The target is a SLAP domain-containing protein from Virgibacillus, possibly just one domain of it: MQKLKFHPAWERTLSAKDRTQIESIFQDSKLSSEEQIQFTPVWQATNYKKELLITVLIHNTGKTAFTFDNQKMAYTQNGETIAESTFTLPVSIHEQTSMPWTFIFPTGSFSKKETYHSGTLAMKDF

The starting binder is a nanobody, numbered sequentially along its chain: QVQLQESGGGLVQPGGSLRLSCAASGTLDDANILGWYRQAPGKERELVASIRVGDRTNYAESVEGRFTISRDNVKNTLYLQMNSLKPEDTAMYYCRDFLKDSWGQGTQVTVSS

Folding the sequences together gives this model.
């Protein structure tokens, strides 16, 4: 059964409101058996440096842990890729475990095309 | 690599206000989760307030409504505005970067008549 787990820094600092929102998003996530790693949107923002801040639930629906190690990621809105970058996470995502995480796309890693709706995060080349 | 330095502590009467600052020497924007801890004499450190990416905040119940955490990304500085101070707020206050596990050296706040 899929479980929701938080990195310790999130666990210590997450407000009750934000925790409830993430738990609700987790409960409502519709997960496919076709992909080991899937993403559900949680929050999107930009900072003053025009970096794109994408918070998602990372779902590992497989039977083995997964490690992001120089993993290429793309963020797509309305069928158009608007940001790409590579990421290495300091933790693995255990089997049948979902965990929230924020991916920060640096300035210059994307075309400047924004919408008022959330997009879709995906891994590239696996 | 981030070095953190607190300032703005001092002696204040009950009901007064102080604003603490935490200056970062590194790239503060890479730290998604920042916060303030305090430690009173003979007590354990407790989380007072935190701020995360997207300026989402969290407060200890004992300070909610009285303290406000904020940051200024241009000045690379984290703030704690403390209003309606009480004697029980007397403590050494530390800023922290949770992901880099970095701490400041602390600034003393003393609330006494």
């Amino acid at each position: 059964m899929q479980k929701l787990k938080f990195h310790p820094a999130w666990e210590r600092t997450l407000s009750a409101k934000d925790r409830t929102q993430i738990e609700s998003i987790f409960q409502d996530s519709k997960l496919s058996s076709e992909e080991q790693i899937q993403f559900t949107p949680v929050w999107q923002a930009t900072n003053y440096k025009k970096e794109l801040l994408i918070t998602v639930l990372i779902h590992n629906t497989g039977k083995t842990a997964f490690t992001f190690d120089n993993q290429k990621m793309a963020y797509t809105q309305n069928g158009e890729t608007i940001a790409e970058s590579t990421f290495t996470l300091p933790v693995s995502i255990h089997e049948q475990t979902s965990m929230p995480w924020t991916f920060i796309f640096p300035t210059g890693s994307f075309s400047k095309k924004e919408t008022y709706h959330s997009g879709t995060l995906a891994m590239k080349d696996f | 690599q981030v070095q953190l330095q607190e300032s703005g502590g001092g002696l204040v009467q009950p009901g007064g206000s102080l604003r603490l600052s935490c200056a970062a020497s590194g790239t503060l924007d890479d730290a998604n989760i920042l916060g303030w801890y305090r430690q009173a004499p003979g007590k354990e450190r407790e989380l007072v307030a935190s701020i995360r990416v997207g300026d989402r905040t969290n407060y200890a119940e004992s300070v909610e409504g009285r303290f406000t955490i904020s940051r200024d990304n241009v000045k690379n500085t984290l703030y704690l505005q403390m209003n309606s101070l009480k004697p029980e707020d007397t403590a050494m206050y530390y800023c922290r970067d949770f992901l880099k596990d970095s701490w400041g050296q602390g600034t003393q706040v003393t609330v006494s008549s």

All structures and binding effects here are computed, and only experiments could confirm them.

Binder R56 in CDR2 forms a salt bridge with target D18 and rests against W43, while binder T57 grazes target S15. What do R56Y and T57D do together?

Prediction: They are expected to hurt badly, leaving no reliable pose. Trading a positive charge for a negative one near target D18 may be responsible, though the mutations are not separated.

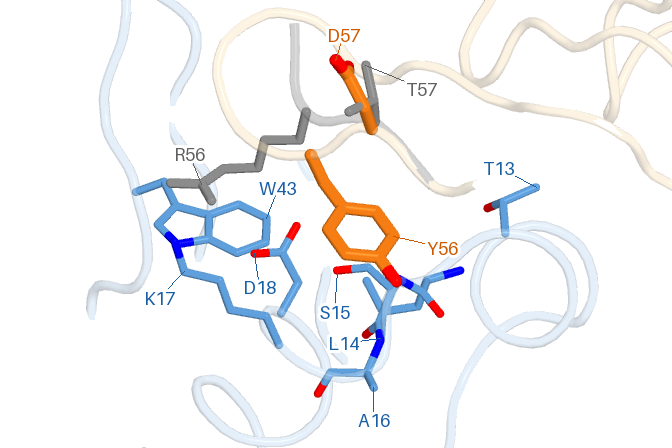
R56Y and T57D overlaid on the earlier pose near target S15, D18 and W43, with old side chains gray, new ones orange and target residues blue. Dashes in these pictures mark polar contacts in a single prediction; some don't hold up in repeat predictions, and the text doesn't count them.

Binder R96 in CDR3 sits near another positive charge, target R12. How does R96Y fare?

Prediction: Stability is expected to stay about the same. Tyrosine only brushes R12, suggesting that the repulsion costs little. The starting design remains the running best.

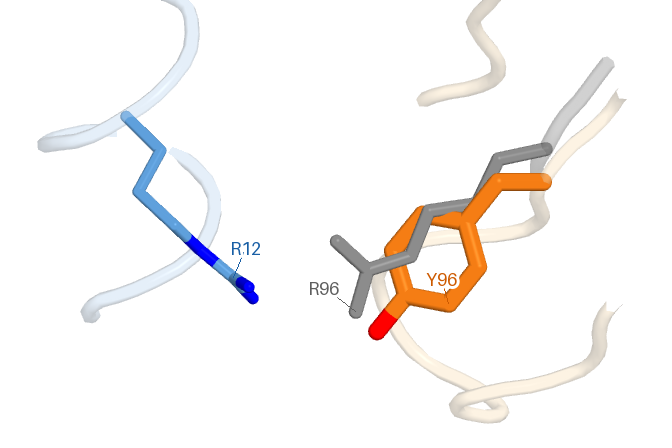
R96Y beside target R12.

Binder D29 in CDR1 pairs with target K49, as binder R56 does with target D18. What follows from D29S plus R56N?

Prediction: The pair is predicted to destabilize the complex severely, and no dependable pose emerges. Neutral side chains cannot form either salt bridge, a plausible cause.

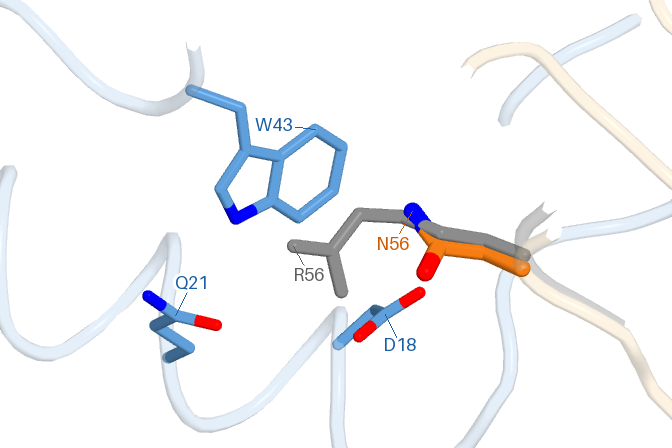
R56N overlaid on the earlier pose near target D18, Q21 and W43.

What about D29S alone, changing only the binder's partner for target K49?

Prediction: The predicted effect is again strongly negative, with the pose uncertain. This mutation suffices for the loss, probably because the starting design relies on that charge pair.

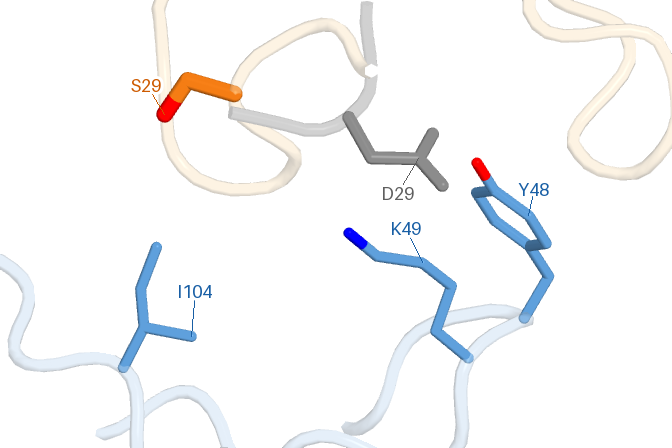
D29S with target Y48, K49 and I104.

In CDR3, binder F98 lies against target R12 and T13, and binder L99 against target A9. How does the target helix take F98Y with L99F?

Prediction: This mutant is expected to hurt greatly and has no convincing pose. The added hydroxyl or the added bulk may fit poorly, but neither can be singled out.

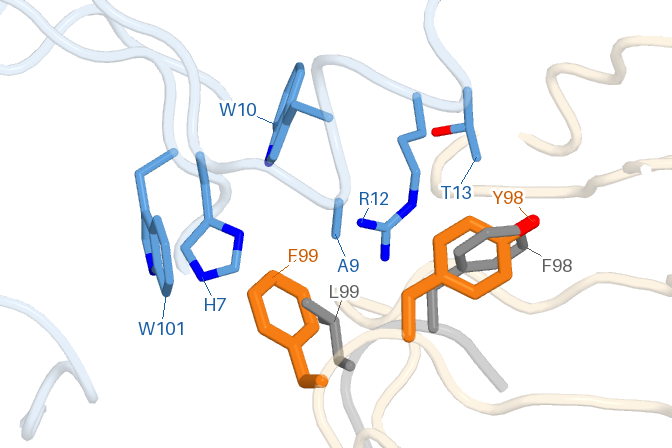
F98Y and L99F near target A9, R12, T13 and W101.

What if F98L alone replaces the binder's ring beside target R12 and T13?

Prediction: The predicted effect is roughly neutral. Leucine settles against target A9 and binder L99 reaches target H7, perhaps offsetting the lost hydrogen bond from binder S50 to target T13. The mutation is not kept.

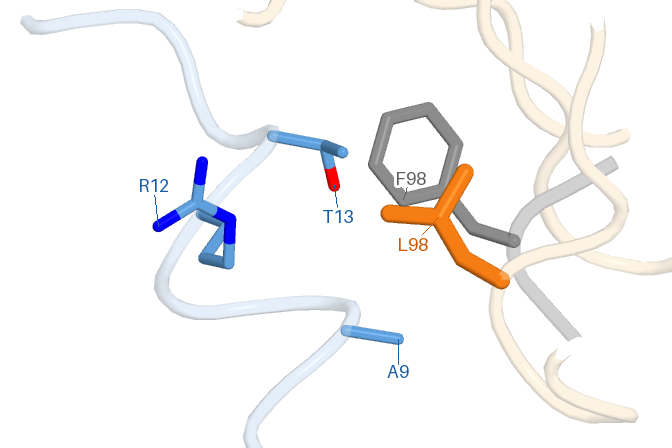
F98L with target A9, R12 and T13.

Binder N58 in CDR2 hydrogen-bonds to the backbone of target T13 and touches T13 and S15. What does N58V do?

Prediction: It is predicted to destabilize the complex. Valine keeps only the S15 contact, and binder S50 also loses its bond to T13. The exposed target backbone seems to favor a polar partner.

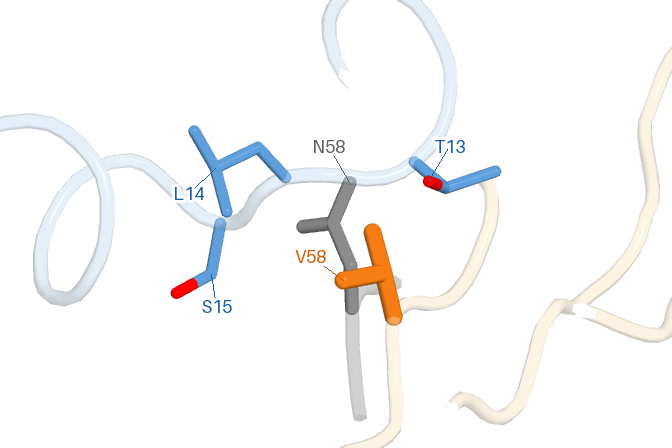
N58V with target T13, L14 and S15.

Binder L99 rests on target A9. How does L99P compare with the running best?

Prediction: The predicted effect is sharply negative, and the binder cannot be placed reliably. Proline restricts the backbone and may distort CDR3.

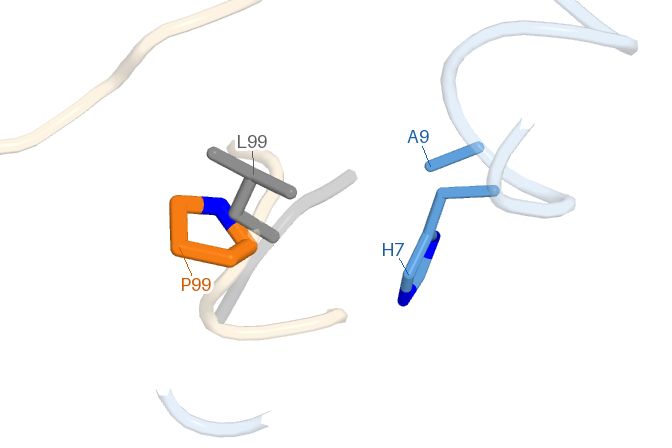
L99P near target H7 and A9.

Binder A31 in CDR1 has no lasting contact with the target. What comes of A31E?

Prediction: It is expected to help, and this mutant becomes the running best. Glutamate only skims target I104. Binder N58 gains contact with target L14, but it and binder R52 lose hydrogen bonds to target T13, so the contacts do not explain the gain.

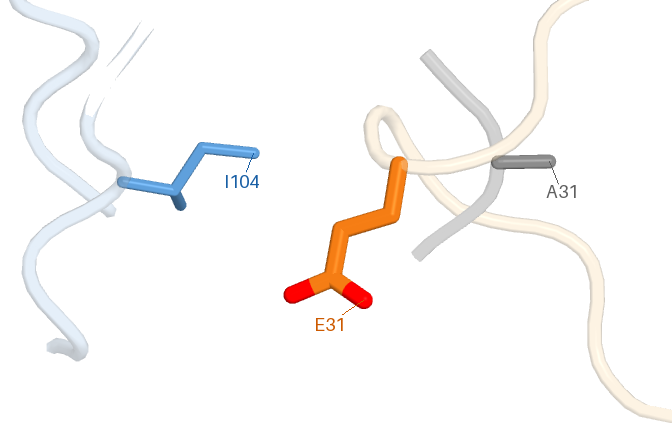
A31E beside target I104.

Binder R52 in CDR2 now leans on target W10 and T13. What is the effect of R52M?

Prediction: Methionine is predicted to stabilize the complex and is carried forward. It lies against target W10 and L14, and binder V53 also reaches W10. A flexible, uncharged chain probably suits this hydrophobic patch better than arginine.

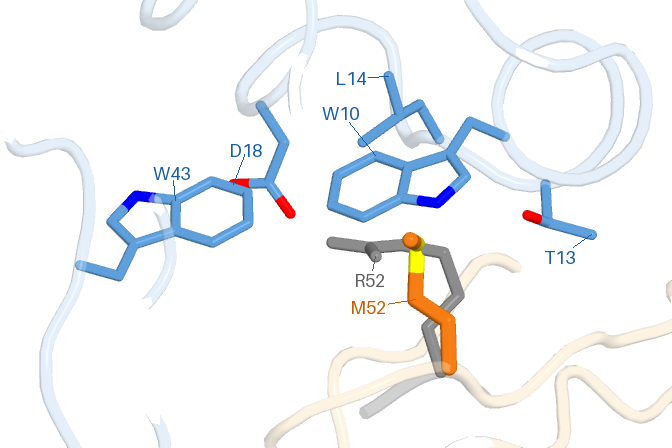
R52M with target W10, T13 and L14.

Binder G54 in CDR2 scarcely meets target L53, and binder R96 is still near target R12. How do G54I and R96Y fare together?

Prediction: The predicted effect is positive, and both join the running best. Isoleucine covers target W43, Q44, A45 and L53, while tyrosine only grazes R12. Since R96Y made little difference earlier, the gain likely comes from filling space over the target's strands.

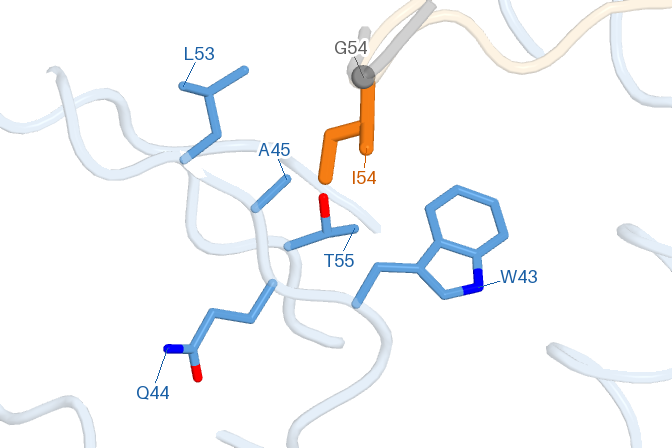
G54I with target W43, Q44, A45 and L53.

Binder N32 in CDR1 makes no steady contact, and binder L99 now just brushes target H7 and A9. What happens with N32Q and L99F?

Prediction: Together they are expected to help, and both are kept. Glutamine reaches target W101 and hydrogen-bonds to the T102 backbone, while phenylalanine nestles among target H7, A9, P90 and W101. Binder D29 regains its salt bridge to target K49, which had lapsed, and binder D30 leaves target N47. Longer reach may benefit both positions, but the credit cannot be divided.

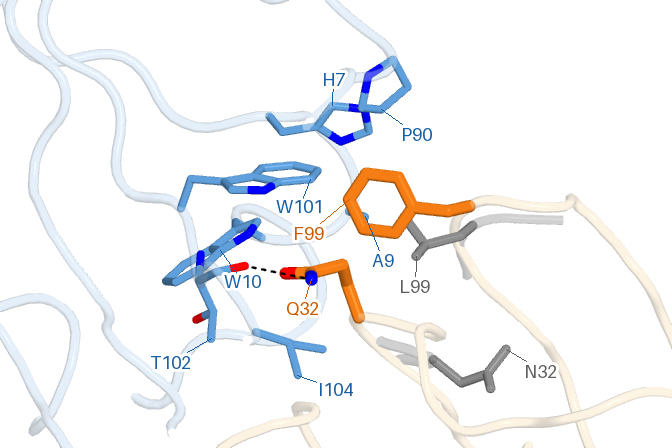
N32Q and L99F with target H7, A9, P90, W101 and T102.

Binder Y96 makes glancing contact with target R12. What does Y96K change?

Prediction: It is expected neither to help nor to hurt appreciably. Lysine finds no steady partner, consistent with a peripheral position. Tyrosine stays.

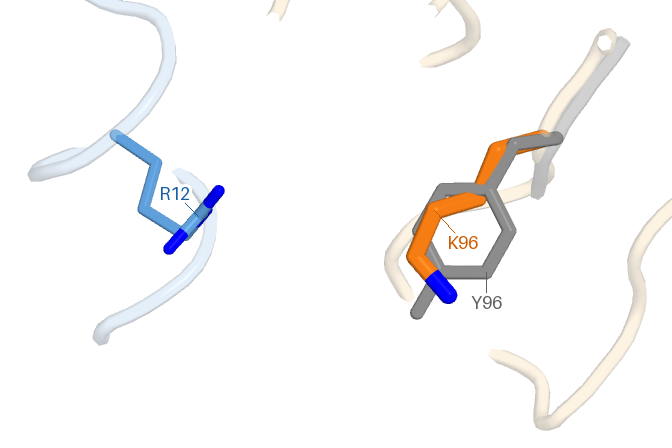
Y96K beside target R12.

Binder R56 still pairs with target D18 beside W43, and binder F98 covers target A9, R12 and T13. What do R56Q and F98L do?

Prediction: They are predicted to destabilize the complex greatly. Glutamine keeps the W43 contact but offers D18 only a hydrogen bond, and leucine touches just A9. F98L was tolerated in the starting design, so the lost salt bridge is the likelier cause.

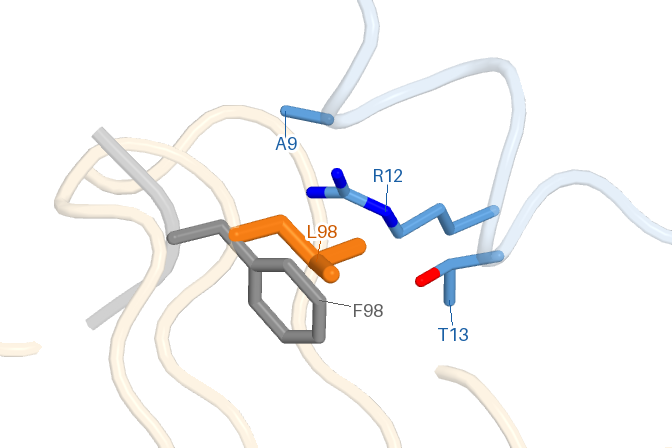
F98L with target A9, R12 and T13.

Binder V53 in CDR2 sits against target L53, T102 and I104, while binder Y96 skims target R12. How does V53E with Y96L fare?

Prediction: The predicted effect is negative. Glutamate still touches L53 but approaches the like charge of target E51, and leucine makes no lasting contact. The salt bridge to target K49 also goes. Given the tolerance of binder position 96, the acid is the main suspect.

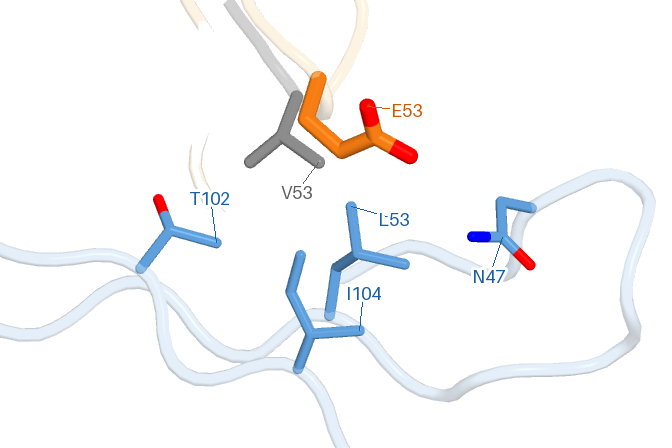
V53E with target N47, L53, T102 and I104.

Binder Q32 touches target W101 and bonds to the T102 backbone, and binder S50 in CDR2 bonds to the backbone of target T13. What follows from Q32N and S50R?

Prediction: The pair is expected to hurt severely, with no trustworthy pose. Earlier designs held a pose with N32, so arginine crowding the target helix is the more plausible explanation.

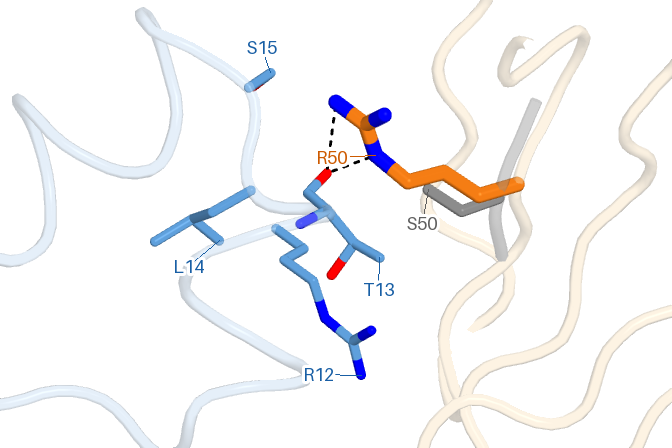
S50R near target R12, T13, L14 and S15.

Binder I54 spans target W43, Q44, A45, L53 and T102, and binder F99 meets target H7, A9, P90 and W101. What do the reversions I54G and F99L do?

Prediction: Reverting is predicted to destabilize the complex. Glycine barely reaches L53, leucine only brushes H7 and A9, and the salt bridge to target K49 disappears. Lost hydrophobic packing probably matters, though each position's share is unknown.

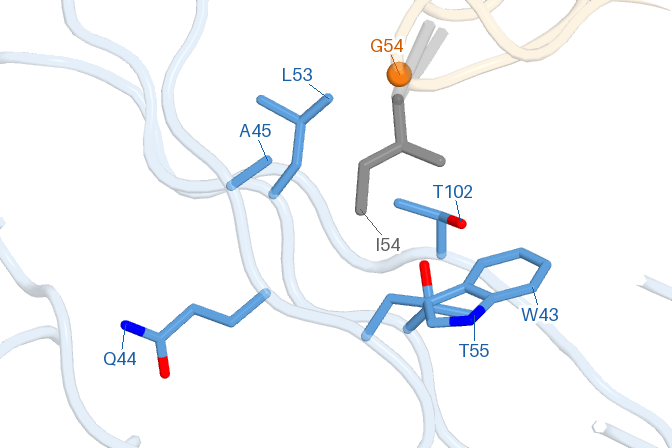
I54G with target W43, Q44, A45, L53 and T102.

How does V53F fare where the binder's valine touches target L53, T102 and I104?

Prediction: It is expected to hurt. The ring adds contacts with target W10 and W43 but leaves I104, binder I54 loses target W43 and Q44, and the salt bridge to target K49 breaks. The extra bulk seems to displace its neighbors.

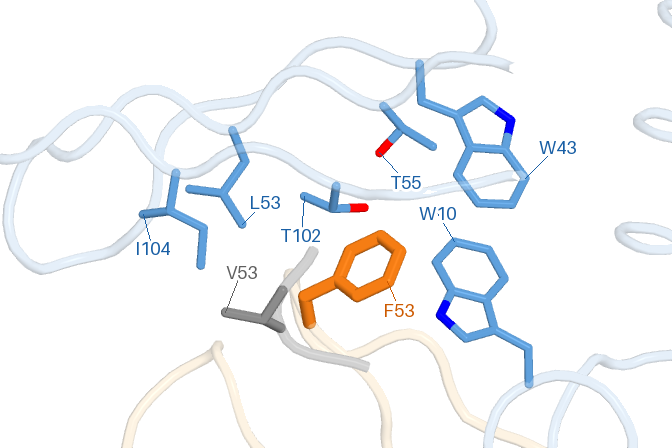
V53F with target W10, W43, L53, T102 and I104.

In CDR1, binder D29 pairs with target K49, and binder I33 lies on target A9, W10 and T13. What comes of D29W with I33Y?

Prediction: The predicted effect is negative. Tryptophan finds no stable contact. Tyrosine hydrogen-bonds to W10 and keeps T13 but leaves A9, while binder V53 slips off target L53 and I104. Losing the charge pair would fit the D29S result, though tyrosine may contribute.

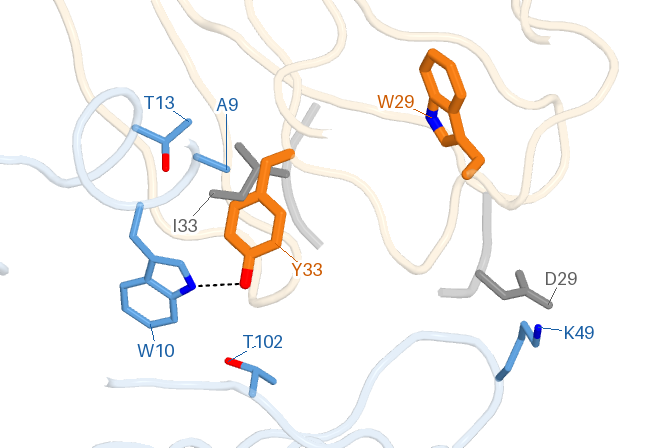
D29W and I33Y with target A9, W10, T13 and K49.

The best design overall carries A31E, N32Q, R52M, G54I, R96Y and L99F. It has a confidently modelled interface and is predicted to form a far more stable complex than the starting design.

Its sequence is: QVQLQESGGGLVQPGGSLRLSCAASGTLDDEQILGWYRQAPGKERELVASIMVIDRTNYAESVEGRFTISRDNVKNTLYLQMNSLKPEDTAMYYCYDFFKDSWGQGTQVTVSS

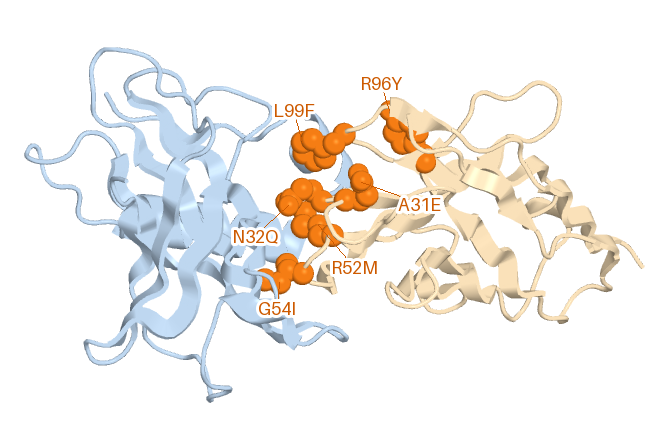
The final complex, with the target pale blue, the binder pale orange and side chains that differ from the start as orange spheres.

For this target, the predictions favor hydrophobic packing supported by charge pairs: binder D29 with target K49, and binder R56 with target D18. Along the target helix, they favor binder I33 against A9, W10 and T13, binder M52 against W10 and L14, and binder F98 against A9, R12 and T13. Over the target strands, they favor a compact valine at binder position 53 and isoleucine at 54, with binder F99 reaching target P90 and W101.

The target backbone is best met by polar side chains, with binder S50 and N58 at T13 and binder Q32 at T102. Binder E31 is favored for unclear reasons, and position 96 is tolerant. The predictions argue against removing either charged partner, and against valine at binder position 58, proline at 99 and phenylalanine at 53. Glutamate at 53 and arginine at 50 also look unfavorable, though each was tried only alongside another mutation.